Biochemist: The target is methylated-DNA--protein-cysteine methyltransferase: MDLILFDTPLGLMGLEEEDGALVSLRLPGQPMPRIACHETPLLTEGKRQVLEYLAGQRRVFDLPLAPRGTEFYRSVWRALEEIPYGETRSYRDIAQAVGRPKAVRAVGQANHNNPIPIIIPCHRVVGVNGSLTGYAGGLDMKKHLLRLEAGVVEGKER

The starting design is a 73-residue minibinder: GLEEIGLTPEEAEALRRFLRRLYPRKADRLIRMLDAVERGTASPETVEMLRRRFAARFYKRLIREEIERARRQ

Structure prediction before any mutation:
Amino acid sequence: MDLILFDTPLGLMGLEEEDGALVSLRLPGQPMPRIACHETPLLTEGKRQVLEYLAGQRRVFDLPLAPRGTEFYRSVWRALEEIPYGETRSYRDIAQAVGRPKAVRAVGQANHNNPIPIIIPCHRVVGVNGSLTGYAGGLDMKKHLLRLEAGVVEGKER
Amino acid sequence: GLEEIGLTPEEAEALRRFLRRLYPRKADRLIRMLDAVERGTASPETVEMLRRRFAARFYKRLIREEIERARRQ
Repeated sequence: MDLILFDTPLGLMGLEEEDGALVSLRLPGQPMPRIACHETPLLTEGKRQVLEYLAGQRRVFDLPLAPRGTEFYRSVWRALEEIPYGETRSYRDIAQAVGRPKAVRAVGQANHNNPIPIIIPCHRVVGVNGSLTGYAGGLDMKKHLLRLEAGVVEGKER
Repeated sequence: GLEEIGLTPEEAEALRRFLRRLYPRKADRLIRMLDAVERGTASPETVEMLRRRFAARFYKRLIREEIERARRQ
């Protein structure tokens, strides 16, 4: 298990890897693991891609991921990866995508417990009415990420 | 075999060199898994895990760079 902590415009973040894949991204205000920081080539690249995304310069992440969870949680997280930059889906959309259309509440739980936010885009899942509930980094972070993506898409169209 | 995870023998050897050089504390475990895939003794779960992991463009780029490094020697 290797960890780096790095400053971003949104605050301090932590990125963890195990056996050559990312397992966690910690958002500002979340507890950081009590382990020594040790930078690796993967963590250096992951940090670079996160910073590029936050600057509006990256739309797609290209990193090996191994989030830990139940098979159902992992199926939800894989479905989240399919949501294109600048788009959103409802919790019901994701439940349908994983073949469990009645499991909307369970999808919400999986979305909230996403261990690699930003890179696995749980911020792109919203309530049926556009409600911004259930984000690990808080609603201000979710609003910021959605505004960032919308601004980039609108700017490119102009 | 290596084809199950999308690697040629040259690419697998480049990956071993990369892992030994940059992940010295963890390289042995990953290399043993690679060896098991190459010999056909790895579990289906190990094969699928390595296939997904080394399909990432991060690794494909590093493998290409390591092959080019070896050619300059």

What does the site look like?

Structural biologist: It is largely acidic. Target E17, E18 and D19 lead into a turn at G20, while helical P41, L42 and E45 form a patch with loop residues D62, L63 and P64. All structures and outcomes here are computed predictions, untested by experiment.

Biochemist: The first round makes the binder substitutions L30M, R53Q and F58H. Which binds more tightly, this variant or the start?

Structural biologist: The start, by a wide predicted margin. Its L30 touches target D19, R53 hydrogen-bonds to that residue's backbone, and F58 nestles among target P41, L42, E45 and P64. The variant cannot be placed reliably, and no single substitution can be blamed.

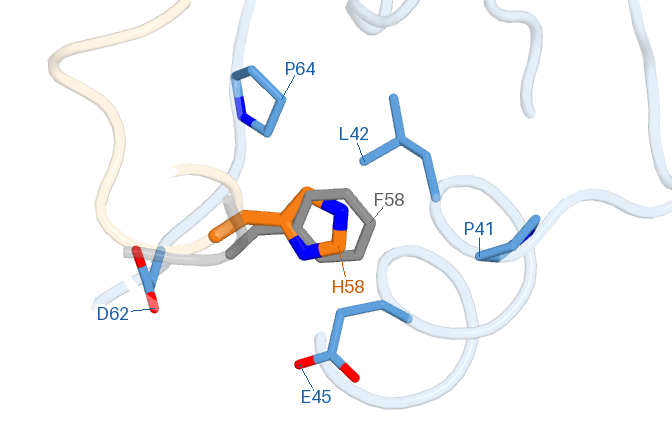
F58H, with the old side chain gray, the new one orange, and target P41, L42, E45 and P64 blue. In every panel, a dashed line is a polar contact in that particular model; the discussion ignores those that don't recur across predictions.

Biochemist: Could R29E, R52E and F58K weaken the interaction?

Structural biologist: Yes, severe weakening is predicted, with no dependable pose. R52E might relieve repulsion from target R78, but R29E turns the salt-bridge partner of target D19 into another acid, and F58K puts charge against a largely nonpolar patch.

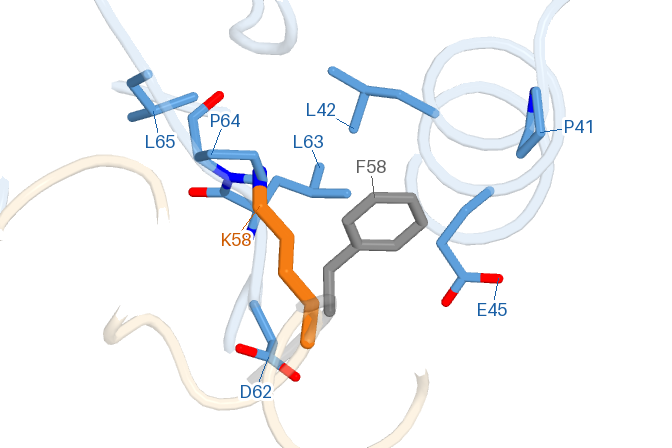
F58K, overlaid on the earlier pose, beside target P41, L42, E45 and P64.

Biochemist: Is K26R bad news for binding?

Structural biologist: No, the prediction is about neutral. Either positive side chain forms a salt bridge with target D2. The starting design stays.

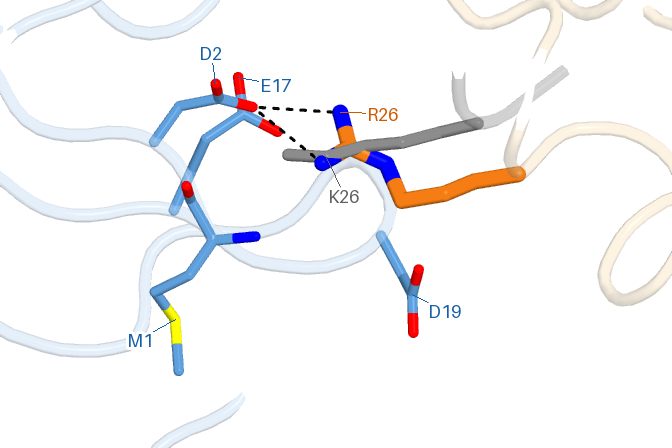
K26R with target D2, E17 and D19.

Biochemist: Compare F18Y, R29S and A56T together with the start. Which binds more tightly?

Structural biologist: The variant is predicted to, and becomes the best design so far. Y18 grazes target P41, S29 gives up the salt bridge to target D19, and T56 rests on target P64 as alanine does. Binder Y23 and K26 also gain packing against D19. The credit belongs to the set.

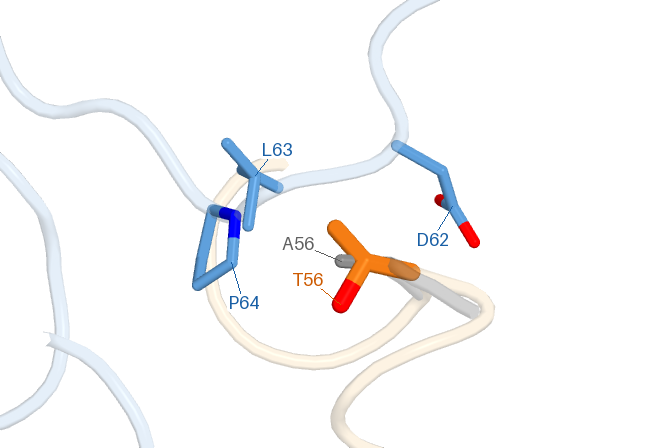
A56T with target D62, L63 and P64.

Biochemist: Could adding L30F weaken the interaction?

Structural biologist: Unlikely; it is expected to strengthen it, and is kept. On the binder's second helix, leucine only brushes target D19, whereas phenylalanine lies against it, probably thanks to its longer reach.

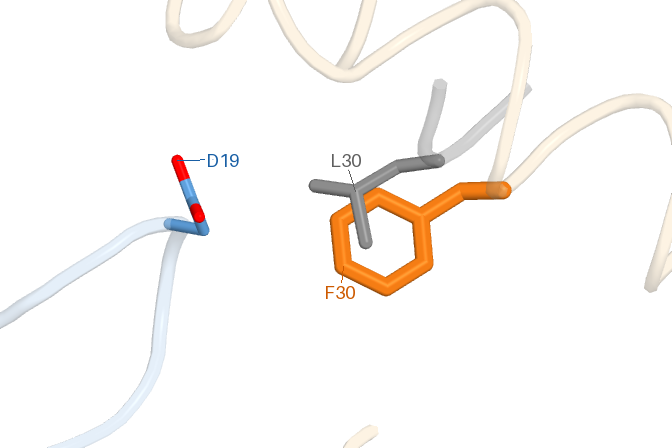
L30F beside target D19.

Biochemist: Does T56Y hurt?

Structural biologist: Yes, predicted binding suffers badly. Both residues contact target L63 and P64, but binder R52 loses its contacts with target R78 and E81, and R53 its hydrogen bond to the target's E18 backbone. A bulky ring in this loop may displace the neighbouring helix.

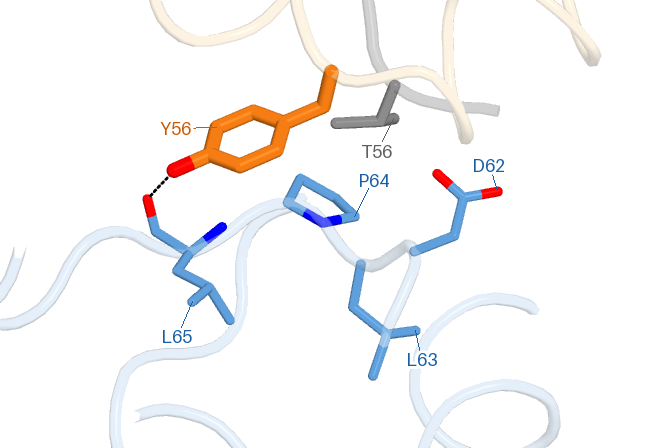
T56Y with target L63 and P64.

Biochemist: Which holds more tightly, a variant with Y18P, Y23Q and R61T, or the best design so far?

Structural biologist: The best design so far, by a large computed margin. Q23 lacks tyrosine's hydrogen bond to target E17, and T61 lacks arginine's salt bridge to target E45. P18 loses the light touch on target P41 and may distort the first helix. Any of these could contribute.

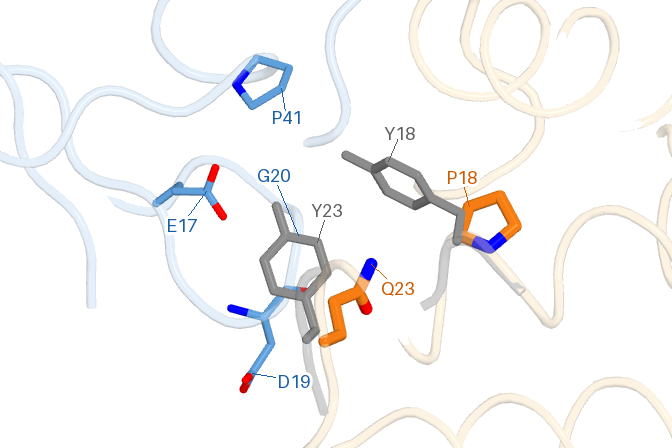
Y23Q and Y18P with target E17, D19, G20 and P41.

Biochemist: Could K26Q, F58L and Y59F loosen the complex?

Structural biologist: Yes, greatly, according to the prediction, which offers no trustworthy arrangement. The substitutions remove the lysine lying against target D19, the ring on the target's P41 patch, and the hydroxyl available to the target's G20 backbone.

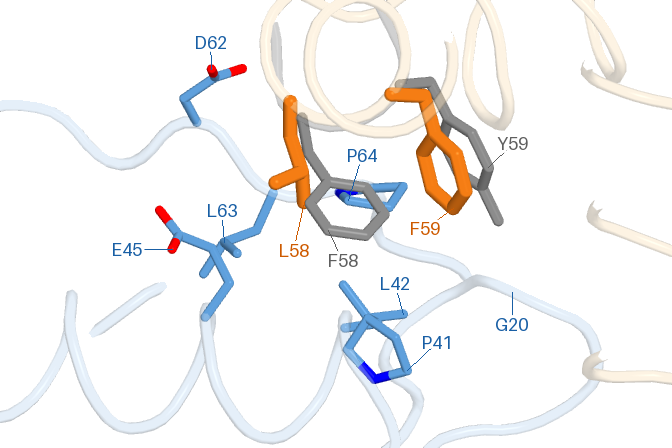
F58L and Y59F with target G20, P41, L42 and P64.

Biochemist: Is Y23L bad for binding?

Structural biologist: Yes, modelled binding falls. In this binder loop, leucine still meets target D19 and G20 but loses both the packing and the hydrogen bond with target E17. Tyrosine's length and polar tip seem useful.

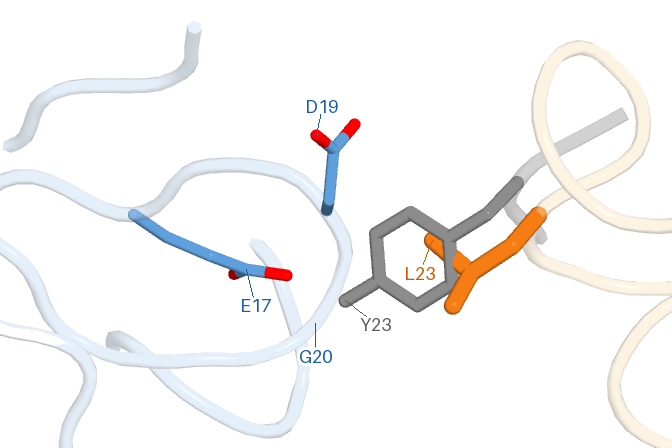
Y23L with target E17, D19 and G20.

Biochemist: Which binds better, F58E or the best design so far?

Structural biologist: The prediction strongly favors the best design so far, and leaves the variant's position uncertain. At this spot on the fourth helix, glutamate probably sacrifices nonpolar packing while repelling target E45.

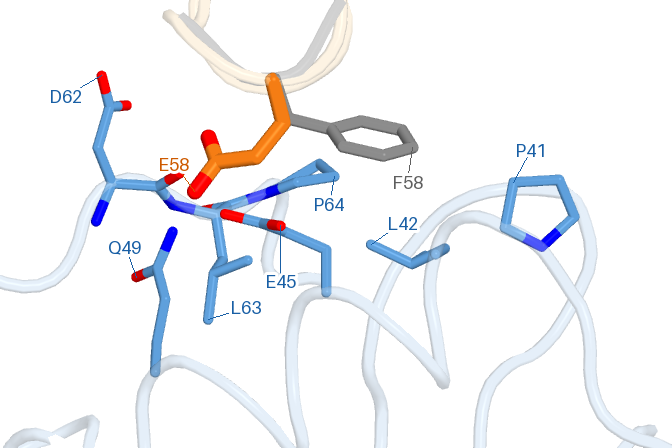
F58E, overlaid on the earlier pose, near target P41, L42, E45 and P64.

Biochemist: Could L19W weaken the interaction?

Structural biologist: Unlikely; a large gain is predicted, and it is carried forward. Leucine, on the first helix, has no consistent target contact. Tryptophan covers target D19 and G20 and hydrogen-bonds to D19, as suits a broad ring with an NH donor. That apparently outweighs the contacts binder F30 loses with target D19, and R53 with target E18 and A21.

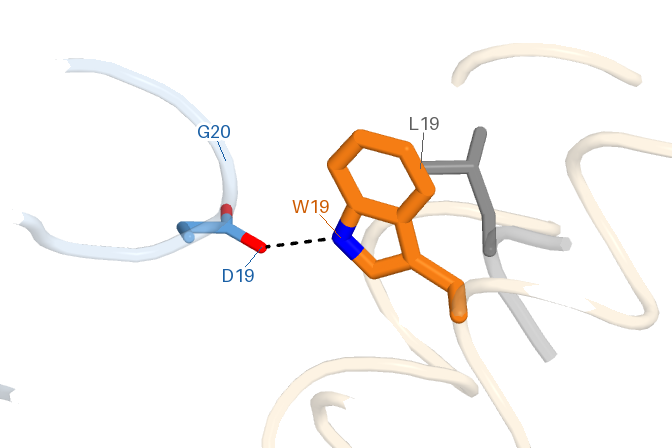
L19W with target D19 and G20.

Biochemist: Are Y23V, R52N and F58H bad news?

Structural biologist: Yes, expected binding drops sharply, and no convincing pose emerges. Asparagine removes a positive charge near target R78, but valine cannot replace tyrosine's hydrogen bond to target E17, and histidine offers the target's P41 patch a smaller, more polar ring.

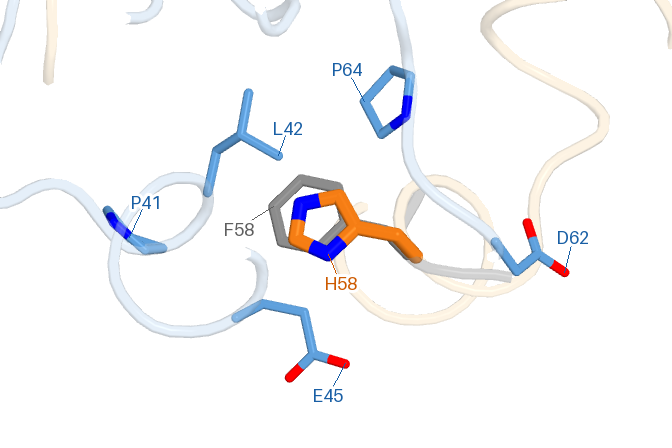
F58H, overlaid on the earlier pose, with target P41, L42, E45 and P64.

Biochemist: How does Y23I compare with the best design so far?

Structural biologist: It is predicted to bind far less tightly. Isoleucine loses tyrosine's hold on target E17, D19 and G20, and binder W19 also disengages, although F30 regains target D19. Unlike leucine, isoleucine branches next to the backbone, which may unsettle the loop and explain its greater cost.

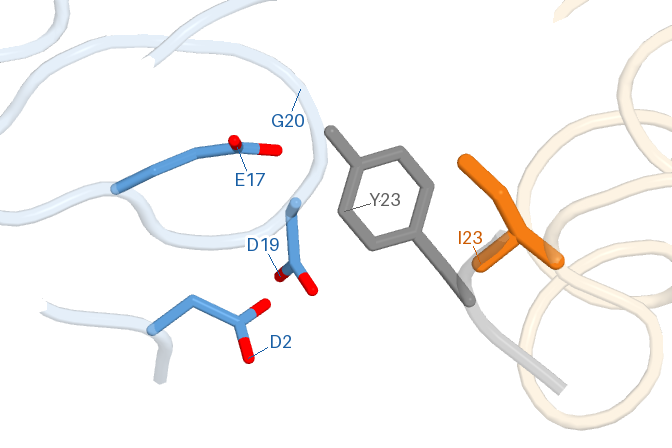
Y23I with target E17, D19 and G20.

Biochemist: Could F58R weaken binding?

Structural biologist: Yes, the predicted loss is large, with no reliable placement. Arginine could in principle pair with target E45, yet it fares poorly, like glutamate. Covering target P41, L42 and P64 appears to matter more than matching charge.

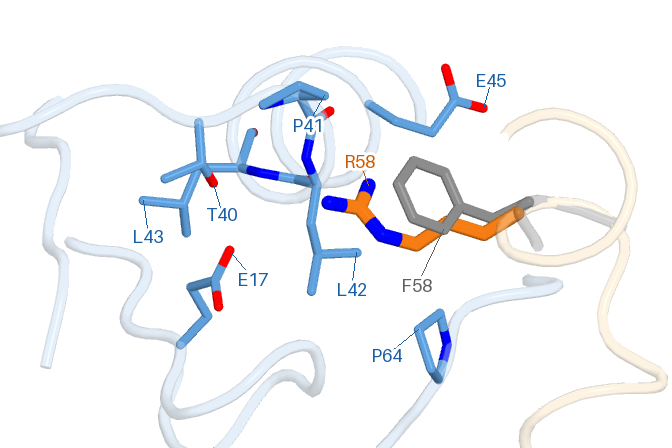
F58R, overlaid on the earlier pose, among target P41, L42, E45 and P64.

Biochemist: Do Y23R, R52W and R53T do harm?

Structural biologist: Yes, computed binding suffers heavily. R23 trades tyrosine's contacts for a salt bridge with target D2, W52 leans on target R78, and T53 touches target P64 instead of bonding to the target's D19 backbone. Binder W19 also loses its hydrogen bond and R61 its salt bridge, so the new contacts seem poor compensation.

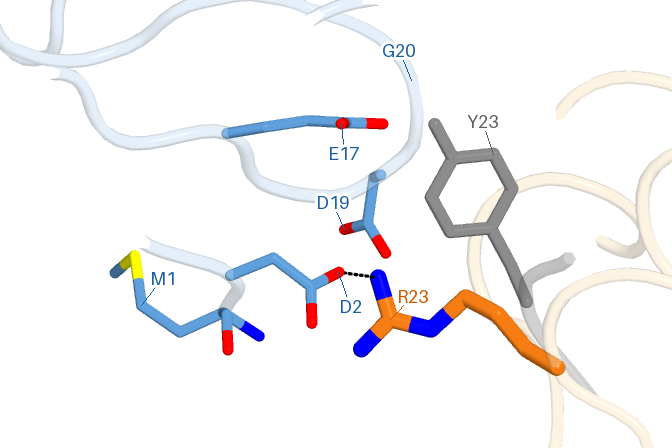
Y23R with target D2, E17, D19 and G20.

Biochemist: Which is tighter, Y59F or the best design so far?

Structural biologist: The best design so far is predicted to be much tighter. Y59, on the fourth helix, sits against target G20 and P64 and hydrogen-bonds to the G20 backbone. Removing only its hydroxyl leaves no credible pose, suggesting that this bond anchors the binder.

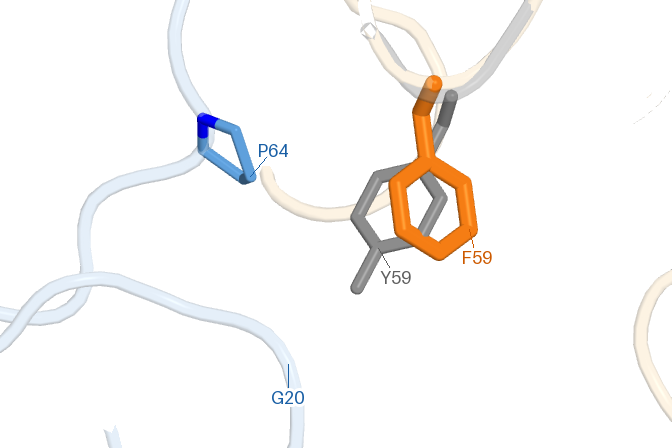
Y59F with target G20 and P64.

Biochemist: Could W19L, L22I and R53A weaken the interaction?

Structural biologist: Yes, a steep decline is predicted, and the binding geometry is uncertain. They remove tryptophan's grip on target D19 and G20, reshape the side chain touching target P41, and delete the arginine bonded to the target's D19 backbone. Their separate costs are unknown.

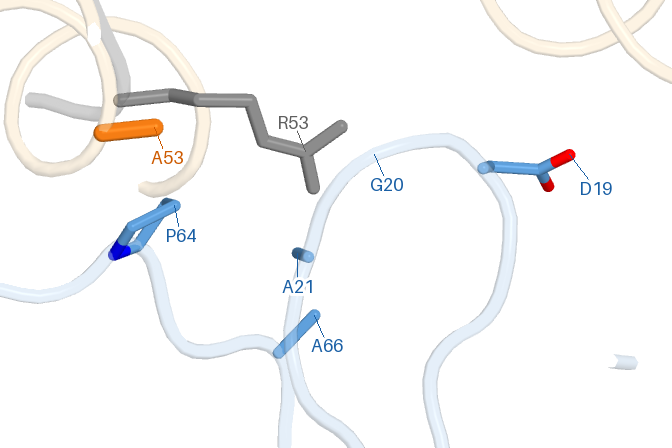
R53A with target D19, G20 and A21.

Biochemist: Which design is best overall?

Structural biologist: The one carrying F18Y, L19W, R29S, L30F and A56T, predicted to bind far better than the start: GLEEIGLTPEEAEALRRYWRRLYPRKADSFIRMLDAVERGTASPETVEMLRRRFATRFYKRLIREEIERARRQ

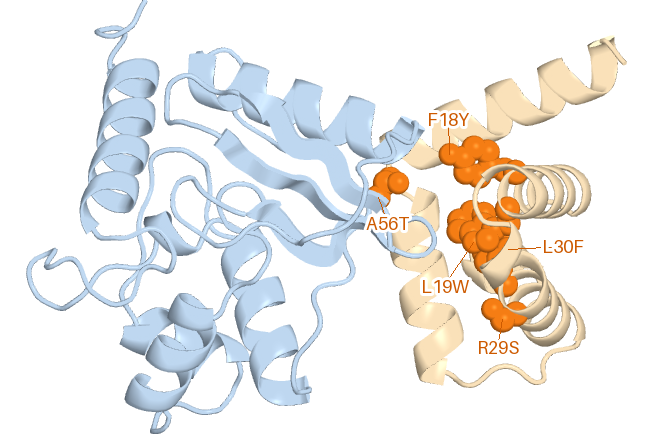
The final complex, with the target pale blue, the binder pale orange and the substituted side chains as orange spheres.

Biochemist: So what does this target want from a binder?

Structural biologist: The predictions favor aromatic side chains that donate hydrogen bonds around the target's acidic turn: binder W19 to target D19, Y23 to target E17, and Y59 to the target's G20 backbone. They also favor a nonpolar ring, F58, against target P41, L42 and P64, and compact threonine over bulky tyrosine at binder position 56.

Binder L22 on target P41, R53 at the target's D19 backbone and R61 paired with target E45 appear to support this core, though none is changed alone. The things to avoid are either charge at position 58, aliphatic replacements at 23, and loss of the hydroxyl at 59.